# Tuning a minibinder against a YbjN domain protein

On the YbjN domain-containing protein from Lysobacter, a helical surface rich in charged side chains lies beside a stretch of strands and loops bearing aromatic rings. An 80-residue minibinder covers this patch with its third and fourth helices and the loop that forms its tail.

Target sequence: MRFHALAAALASLSVSMTAFAADTTSTRETDRSADPAIARQLDALKYQYEVDDDGDYKLAFDMDNGRSQLAFVISAVESFGDMKVREVWAPAYRASGTQFPAEVANKLLEDSHASKLGAWVKQGDMAVFVVKLASDASQADLSDALDFVLRTADQMENELTGKDEF

Starting binder: MEFEALKERVSERFRPLYREIERYLEEGDPQAGLQAIWRVFDTADLTAEEDAELSAIRRAFQEEAIERFGLSFFGRSDNR

Predicted structure:
Amino acid sequence: MRFHALAAALASLSVSMTAFAADTTSTRETDRSADPAIARQLDALKYQYEVDDDGDYKLAFDMDNGRSQLAFVISAVESFGDMKVREVWAPAYRASGTQFPAEVANKLLEDSHASKLGAWVKQGDMAVFVVKLASDASQADLSDALDFVLRTADQMENELTGKDEF
Amino acid sequence: MEFEALKERVSERFRPLYREIERYLEEGDPQAGLQAIWRVFDTADLTAEEDAELSAIRRAFQEEAIERFGLSFFGRSDNR
Repeated sequence: MRFHALAAALASLSVSMTAFAADTTSTRETDRSADPAIARQLDALKYQYEVDDDGDYKLAFDMDNGRSQLAFVISAVESFGDMKVREVWAPAYRASGTQFPAEVANKLLEDSHASKLGAWVKQGDMAVFVVKLASDASQADLSDALDFVLRTADQMENELTGKDEF
Repeated sequence: MEFEALKERVSERFRPLYREIERYLEEGDPQAGLQAIWRVFDTADLTAEEDAELSAIRRAFQEEAIERFGLSFFGRSDNR
């Protein structure tokens, strides 16, 4: 019997990883903390979320029949001049290889052009819809951005996979 | 604005949608209500004012759904 791959990954890994938090490089600390401003806004909206190891906020919306759509609010803020940019993400497609089929890539580009706010990006083998906001965007703006990425990703997933025979 | 307050305030354009999503709340199917709102965003030719009103309807609907049912973006599907 040569099949050992399934049994090896389950135990005790989480304990050994906590030991590395203090020693990153010979530089200053790396801050991976969740941004508490996001938590306050999501809590005020009464949205449920999980915080991942990178400090990002993961949300799942139940669509129907056990189907769900993920969204993420990213804690890291990008600077562009004096503007601080917050990103909201929703994945919708994963290619079977390292490239998107040309038909898929063109559809994503066209949808990005039609979008009022945001664009599709390729993250490895995934297509992710990204909306960028000011980091101090209102609670209502965050709610609308989350709704928009969820709606956009769900529609694109249906268009790409809802074609019969895929 | 509170969802029930919208009943007397929504523009004529959205009154049928309001009745539909109100019915979904009464039936205990807030996901269907949100889908109905999404269909309007996706298929209607909205002015800027209508888009803003529909966004406010969506926010009020979602707050009401959460209040009544505990609806969230977080589902009970642990296999996601």

The structures and outcomes here all come from a structural model, so they are plausible predictions that no experiment has checked. Each round mutates the incumbent, the best design so far. Residues belong to the binder unless marked as the target's.

## Round 1: E63Q

E63, on helix 4, has no lasting contact with the target. With glutamine in its place, the design scores above the start and becomes the incumbent.

Q63 hydrogen-bonds to the backbone of target L45, although L34 and F73 lose touch with target F61. The gain probably comes from the amide, which can donate a hydrogen bond where a charged glutamate cannot.

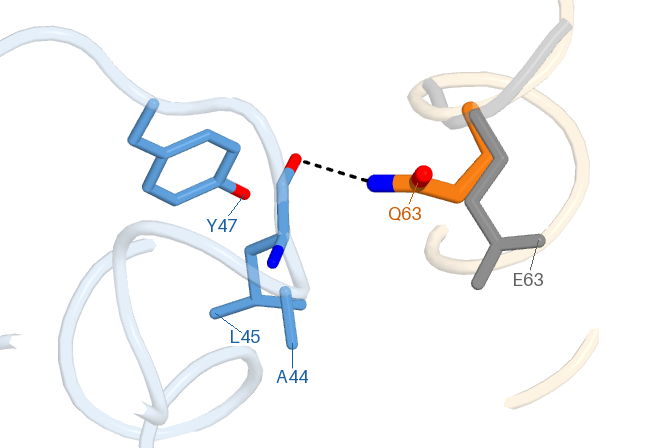
E63Q, with the old side chain in gray, the new one in orange, and target A44, L45 and Y47 in blue. Dashes in these pictures mark polar contacts in a single prediction; the text counts only contacts that most of the models share.

## Round 2: D51L/Q62R/G75F

On helix 4, D51 forms a salt bridge with target K116 and Q62 hydrogen-bonds to target Y47. In the tail, G75 grazes target Q48 and A60. The triple mutant scores far below the incumbent.

The model cannot place it reliably, leaving no new contacts to inspect. Leucine cannot keep the salt bridge, but either of the other mutations could also be responsible.

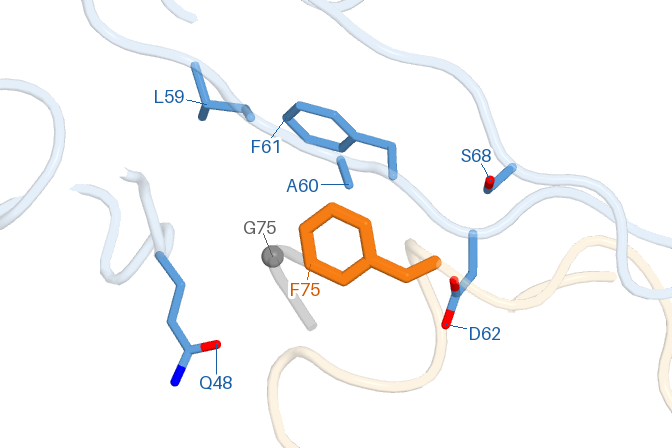
G75F laid onto the earlier pose, near target Q48, A60 and F61.

## Round 3: D51Q/R59M

D51 pairs with target K116, while R59, also on helix 4, lies against target A140 and forms a salt bridge with target D144. Replacing both is expected to give a much weaker binder.

No dependable pose emerges. Both new side chains are neutral, so the loss of charge pairing is a likely cause.

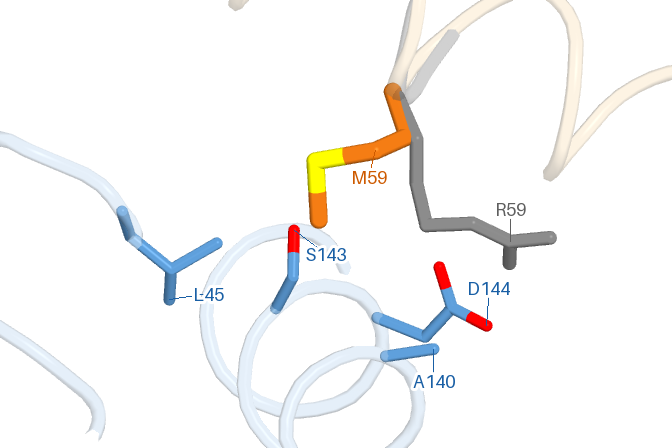
R59M laid onto the earlier pose, with target A140 and D144.

## Round 4: W38M/Q63W/G75H

W38, on helix 3, nestles among target M63, L150, R151 and D154 and hydrogen-bonds to target D147. Q63 holds the backbone of target L45, and G75 skims target Q48 and A60. The variant scores far below the incumbent.

Its placement is uncertain. Methionine lacks tryptophan's broad ring and NH donor, and position 63 loses its amide, so several losses may add up.

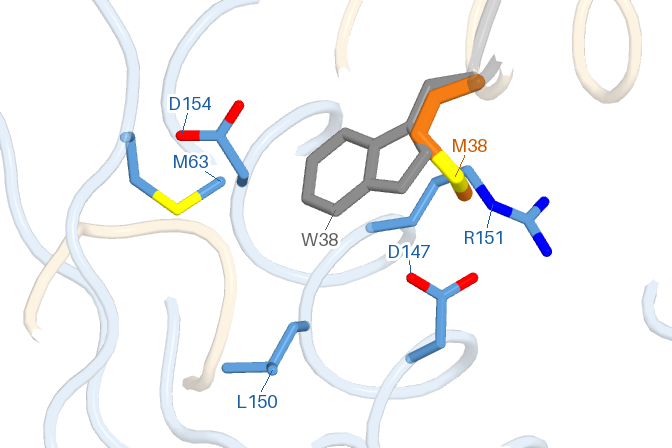
W38M laid onto the earlier pose, among target M63, D147 and R151.

## Round 5: R58T/R59F

R58 hydrogen-bonds to target S143 and forms salt bridges with target D144 and D147. Its neighbour R59 engages target A140 and D144. With both replaced, the design is expected to be a far weaker binder.

Again the model finds no convincing arrangement. Neither threonine nor phenylalanine offers the positive charge that this acidic patch appears to favor.

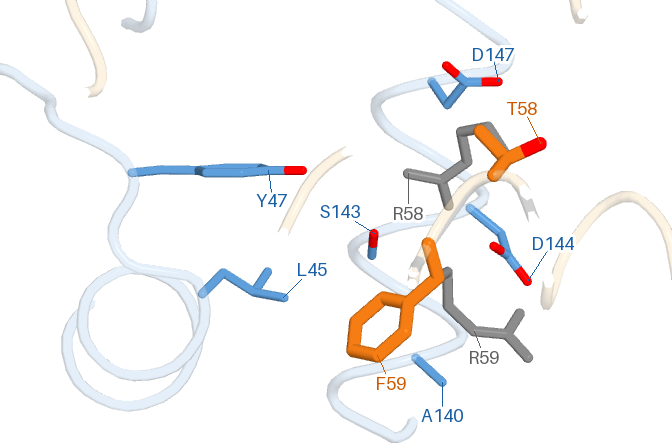
R58T/R59F laid onto the earlier pose, beside target S143, D144 and D147.

## Round 6: L71P/F74N

In the tail, L71 rests against target Q48 and F74 against target F61. The modelled interface improves, and both mutations carry forward.

P71 and N74 now both touch target Q48, while W38 loses contact with target D154. Proline may restrain the loop, and asparagine may suit its polar neighbour, but their contributions cannot be separated.

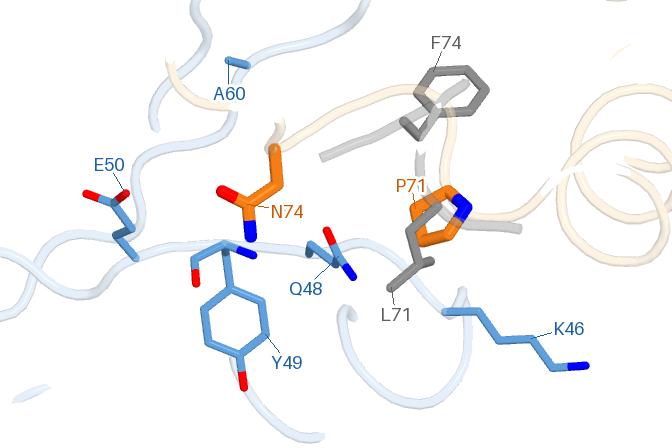
L71P/F74N near target K46 and Q48, with the old binder laid onto the new pose.

## Round 7: Q35N/P71L/N74F

Q35, on helix 3, touches target D64, and P71 and N74 touch target Q48. When the first is shortened and the others revert, the modelled interface deteriorates sharply.

The binder shifts. N35 still reaches target D64, L71 meets target K46 and F74 returns to target F61, while Q31 leaves target M63. This fits a preference for the P71 and N74 pair, though Q35N may add a cost.

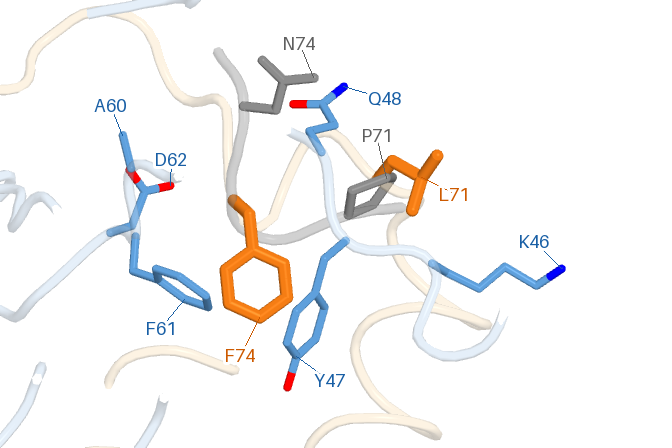
P71L/N74F near target K46, Q48 and F61, with the old binder laid onto the new pose.

## Round 8: Q62R/N74F/D78R

Q62 leans on target Y47 and hydrogen-bonds to it, N74 touches target Q48, and the tail's D78 has no regular partner. This combination scores far below the incumbent.

R62 lies against target Y47 and F61 without the hydrogen bond, F74 contacts target Q48 and L59, and R78 stays unengaged. An unpaired charge at position 62 could be costly, as could losing N74.

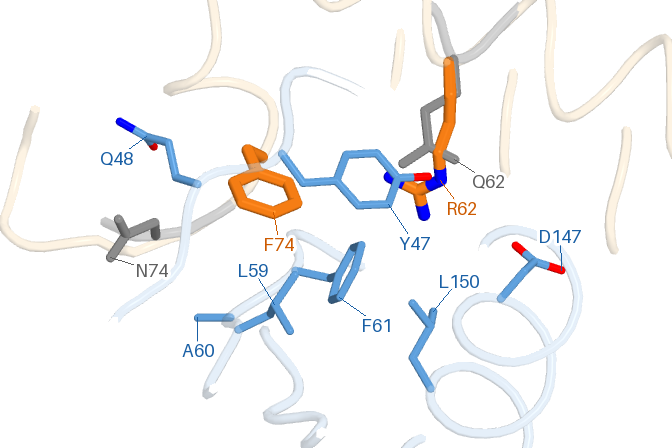
Q62R/N74F near target Y47, Q48 and F61, with the old binder laid onto the new pose.

## Round 9: Q31R/S72E

Q31, on helix 3, sits against target M63, and S72 in the tail brushes target D62. The variant scores about level with the incumbent, which stays.

R31 gains a salt bridge with target D62, E72 grazes target Q48, and Q63 no longer rests against target L45. The gains and losses may simply cancel.

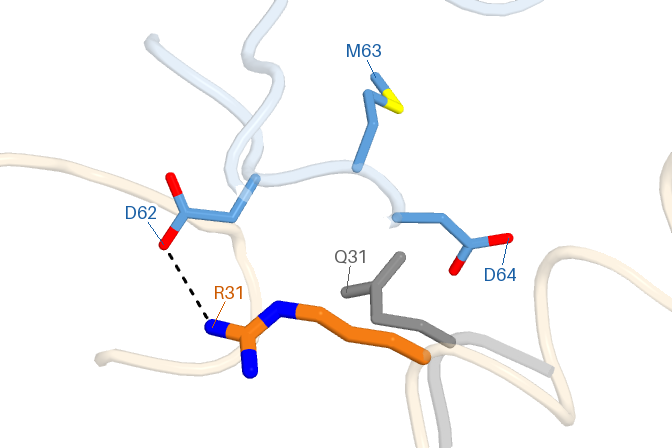
Q31R beside target D62, M63 and D64.

## Round 10: E67D/G75Q/N79G

E67, on helix 4, forms a salt bridge with target K46, while G75 and N79 have no steady partners in the incumbent. The result is expected to be a stronger binder and takes over as incumbent.

The pose shifts, with D67 keeping the salt bridge and G79 remaining free. Q75 settles against target Y47, Q48 and F61 and hydrogen-bonds to the backbone of target Q48. N74 now pairs backbone to backbone with target D62, R76 bonds to the backbone of target G66, and W38 presses against target D147. In exchange, Q31 leaves target M63 and Q62 loses its hydrogen bond to target Y47. A better anchored tail is the likely benefit, though G75Q is not tested alone.

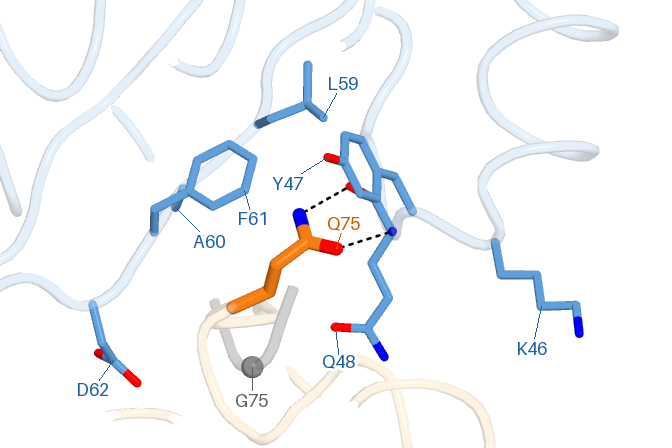
G75Q among target Y47, Q48 and F61, with the old binder laid onto the new pose.

## Round 11: F41W/Q75L/D78M

F41, on helix 3, lies against target R151. Q75 engages target Y47, Q48 and F61, and D78 sits near the like charge of target E50. With all three mutated, the modelled interface deteriorates.

W41 keeps the contact with target R151 and M78 finds no partner, while L75 only skims target L59 and A60. Leucine's side chain cannot hydrogen-bond, and that loss probably outweighs any relief from charge repulsion.

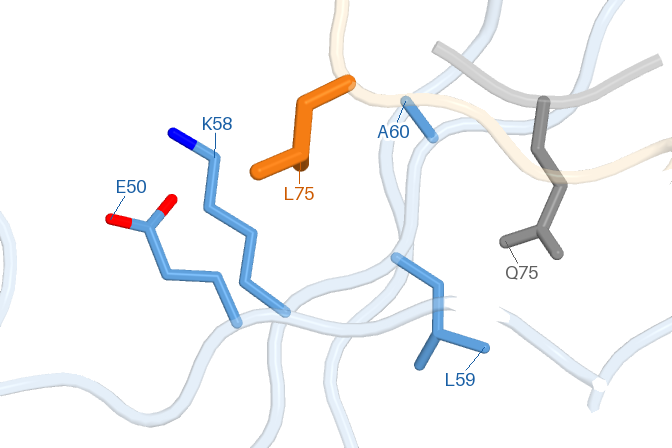
Q75L near target L59 and A60, with the old binder laid onto the new pose.

## Round 12: D51T/N74E

D51 pairs with target K116, and N74 shares a backbone hydrogen bond with target D62. The double mutant is expected to be a much weaker binder.

T51 scarcely reaches target K116. E74 keeps the backbone bond and touches target F61, but Q31 and R76 lose their bonds to the backbones of target D62 and G66, respectively. Both the missing salt bridge and a disturbed tail may contribute.

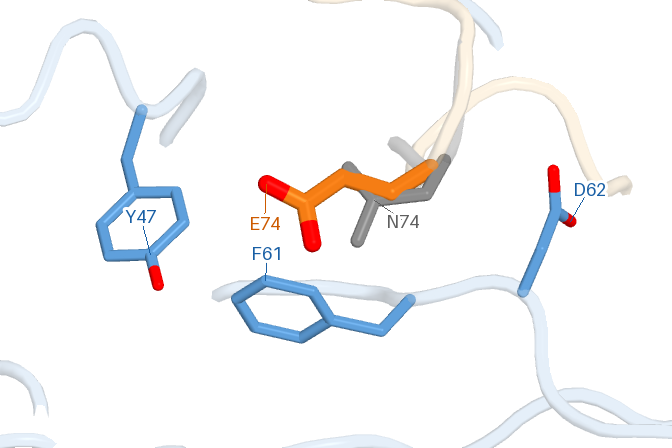
N74E beside target Y47, F61 and D62.

## Round 13: R59H/F73R

R59 engages target A140 and D144, whereas F73 only brushes target D62. Their replacement scores far below the incumbent.

There is no trustworthy pose to interpret. Histidine is shorter than arginine and mostly neutral, so it probably serves target D144 poorly, though F73R may matter too.

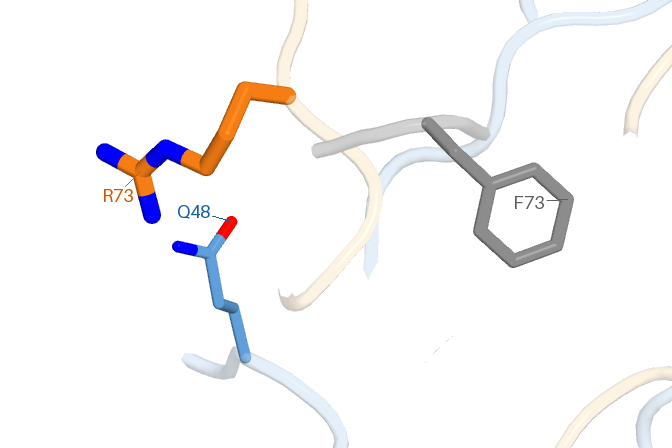
F73R laid onto the earlier pose, near target Q48.

## Round 14: N74F/Q75G

N74 bonds to the backbone of target D62, and Q75 sits among target Y47, Q48 and F61. Restoring the starting residues gives a design that scores below the incumbent.

The binder moves, and F74 takes up contacts with target Y47, Q48 and L59 and a backbone bond to target A60. G75 makes only glancing contact, and R76 loses its own backbone bond to target A60. W38 gains contact with target L150 and F73 with target F61, apparently too little to repay the rearranged tail.

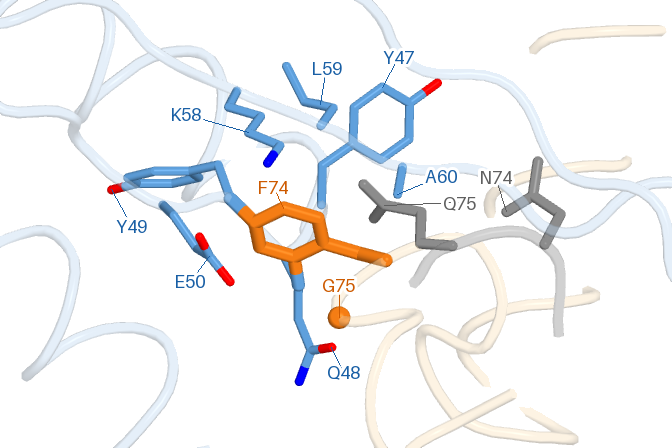
N74F/Q75G near target Y47, Q48, L59 and A60, with the old binder laid onto the new pose.

## Round 15: N74E/R76V

N74 and R76 pair with the backbones of target D62 and A60, respectively. R76 also forms a salt bridge with target D62, touches target S68 and bonds to target G66. Here the modelled interface deteriorates badly.

The backbone pairing survives, but valine loses the salt bridge and E74 brings a negative charge close to target D62. The pose shifts and the helices trade contacts, with Q63 losing its bond to target L45. Swapping attraction for repulsion is a plausible cause.

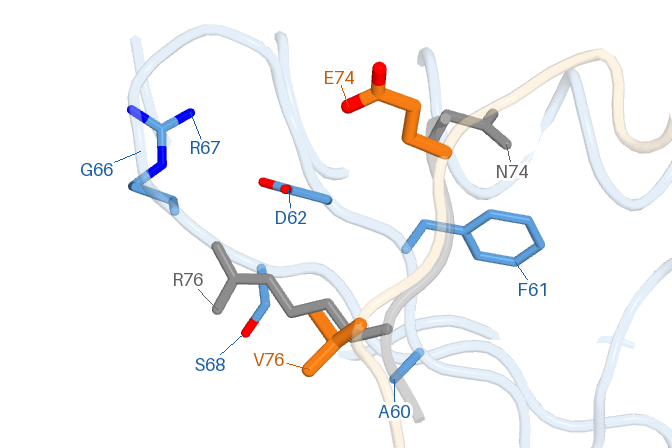
N74E/R76V beside target A60, D62, G66 and S68.

## Round 16: S55N

S55, on helix 4, makes faint contact with target D144. With asparagine there, the design scores about the same, and the incumbent stays.

N55 sits more snugly against target D144 and Q35 bonds to the backbone of target M63, but W38 no longer presses against target D147. The exchange seems to bring no net benefit.

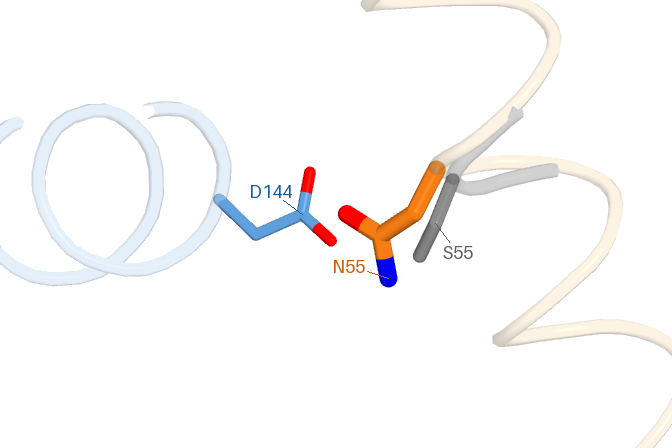
S55N next to target D144.

## Round 17: D42Y/R58K

D42, on helix 3, hydrogen-bonds to target Q155, while R58 links target S143, D144 and D147. This variant is expected to be a far weaker binder.

Y42 lies against target R151 and Q155 without the hydrogen bond. K58 retains only target D147, which W38 now releases. Lysine keeps the charge but lacks arginine's broad, hydrogen-bonding guanidinium group, which may explain part of the drop.

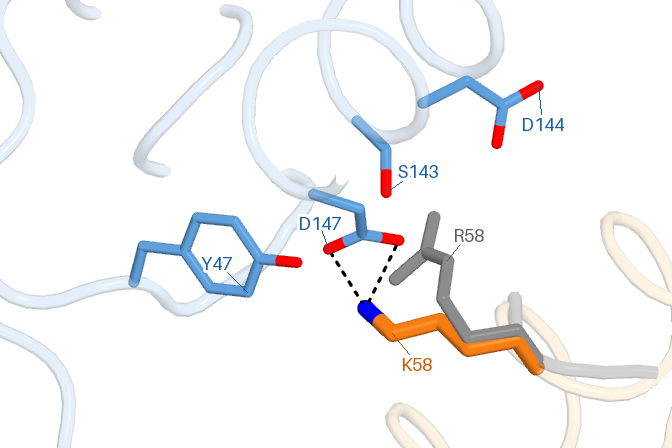
R58K near target S143, D144 and D147.

## The resulting design

The best design is the incumbent from round 10. It carries E63Q/E67D/L71P/F74N/G75Q/N79G, scores far above the start and has a confidently predicted interface.

Final binder: MEFEALKERVSERFRPLYREIERYLEEGDPQAGLQAIWRVFDTADLTAEEDAELSAIRRAFQQEAIDRFGPSFNQRSDGR

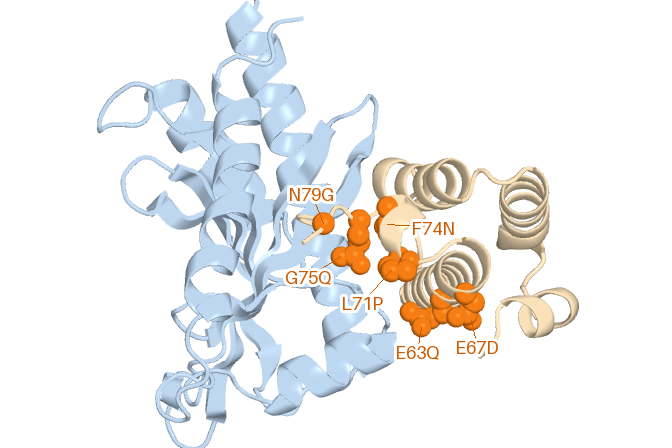
The final complex, with the target in pale blue, the binder in pale orange and side chains that differ from the start as orange spheres.

## What this target wants

Most mutations come in groups, so preferences at single positions are largely inferred. On helix 4, the predictions favor arginines at 58 and 59 facing the acidic patch around target D144 and D147, and acids at 51 and 67 facing target K116 and K46. Q62 and I66 cover target Y47. Glutamine at 63, bonding to the backbone of target L45, is the one gain traced to a single mutation. On helix 3, the favored design keeps the aromatic W38 and F41 against target R151, with D42 bonding to target Q155.

In the tail, the predictions favor P71 with polar N74, Q75 and R76, combining backbone pairing along the target's strand with a positive charge beside target D62. They disfavor combinations that remove the charges at 51, 58 or 59, replace W38, shorten R58 to lysine, or put arginine at 62, phenylalanine or glutamate at 74, or a hydrophobic side chain at 75 or 76.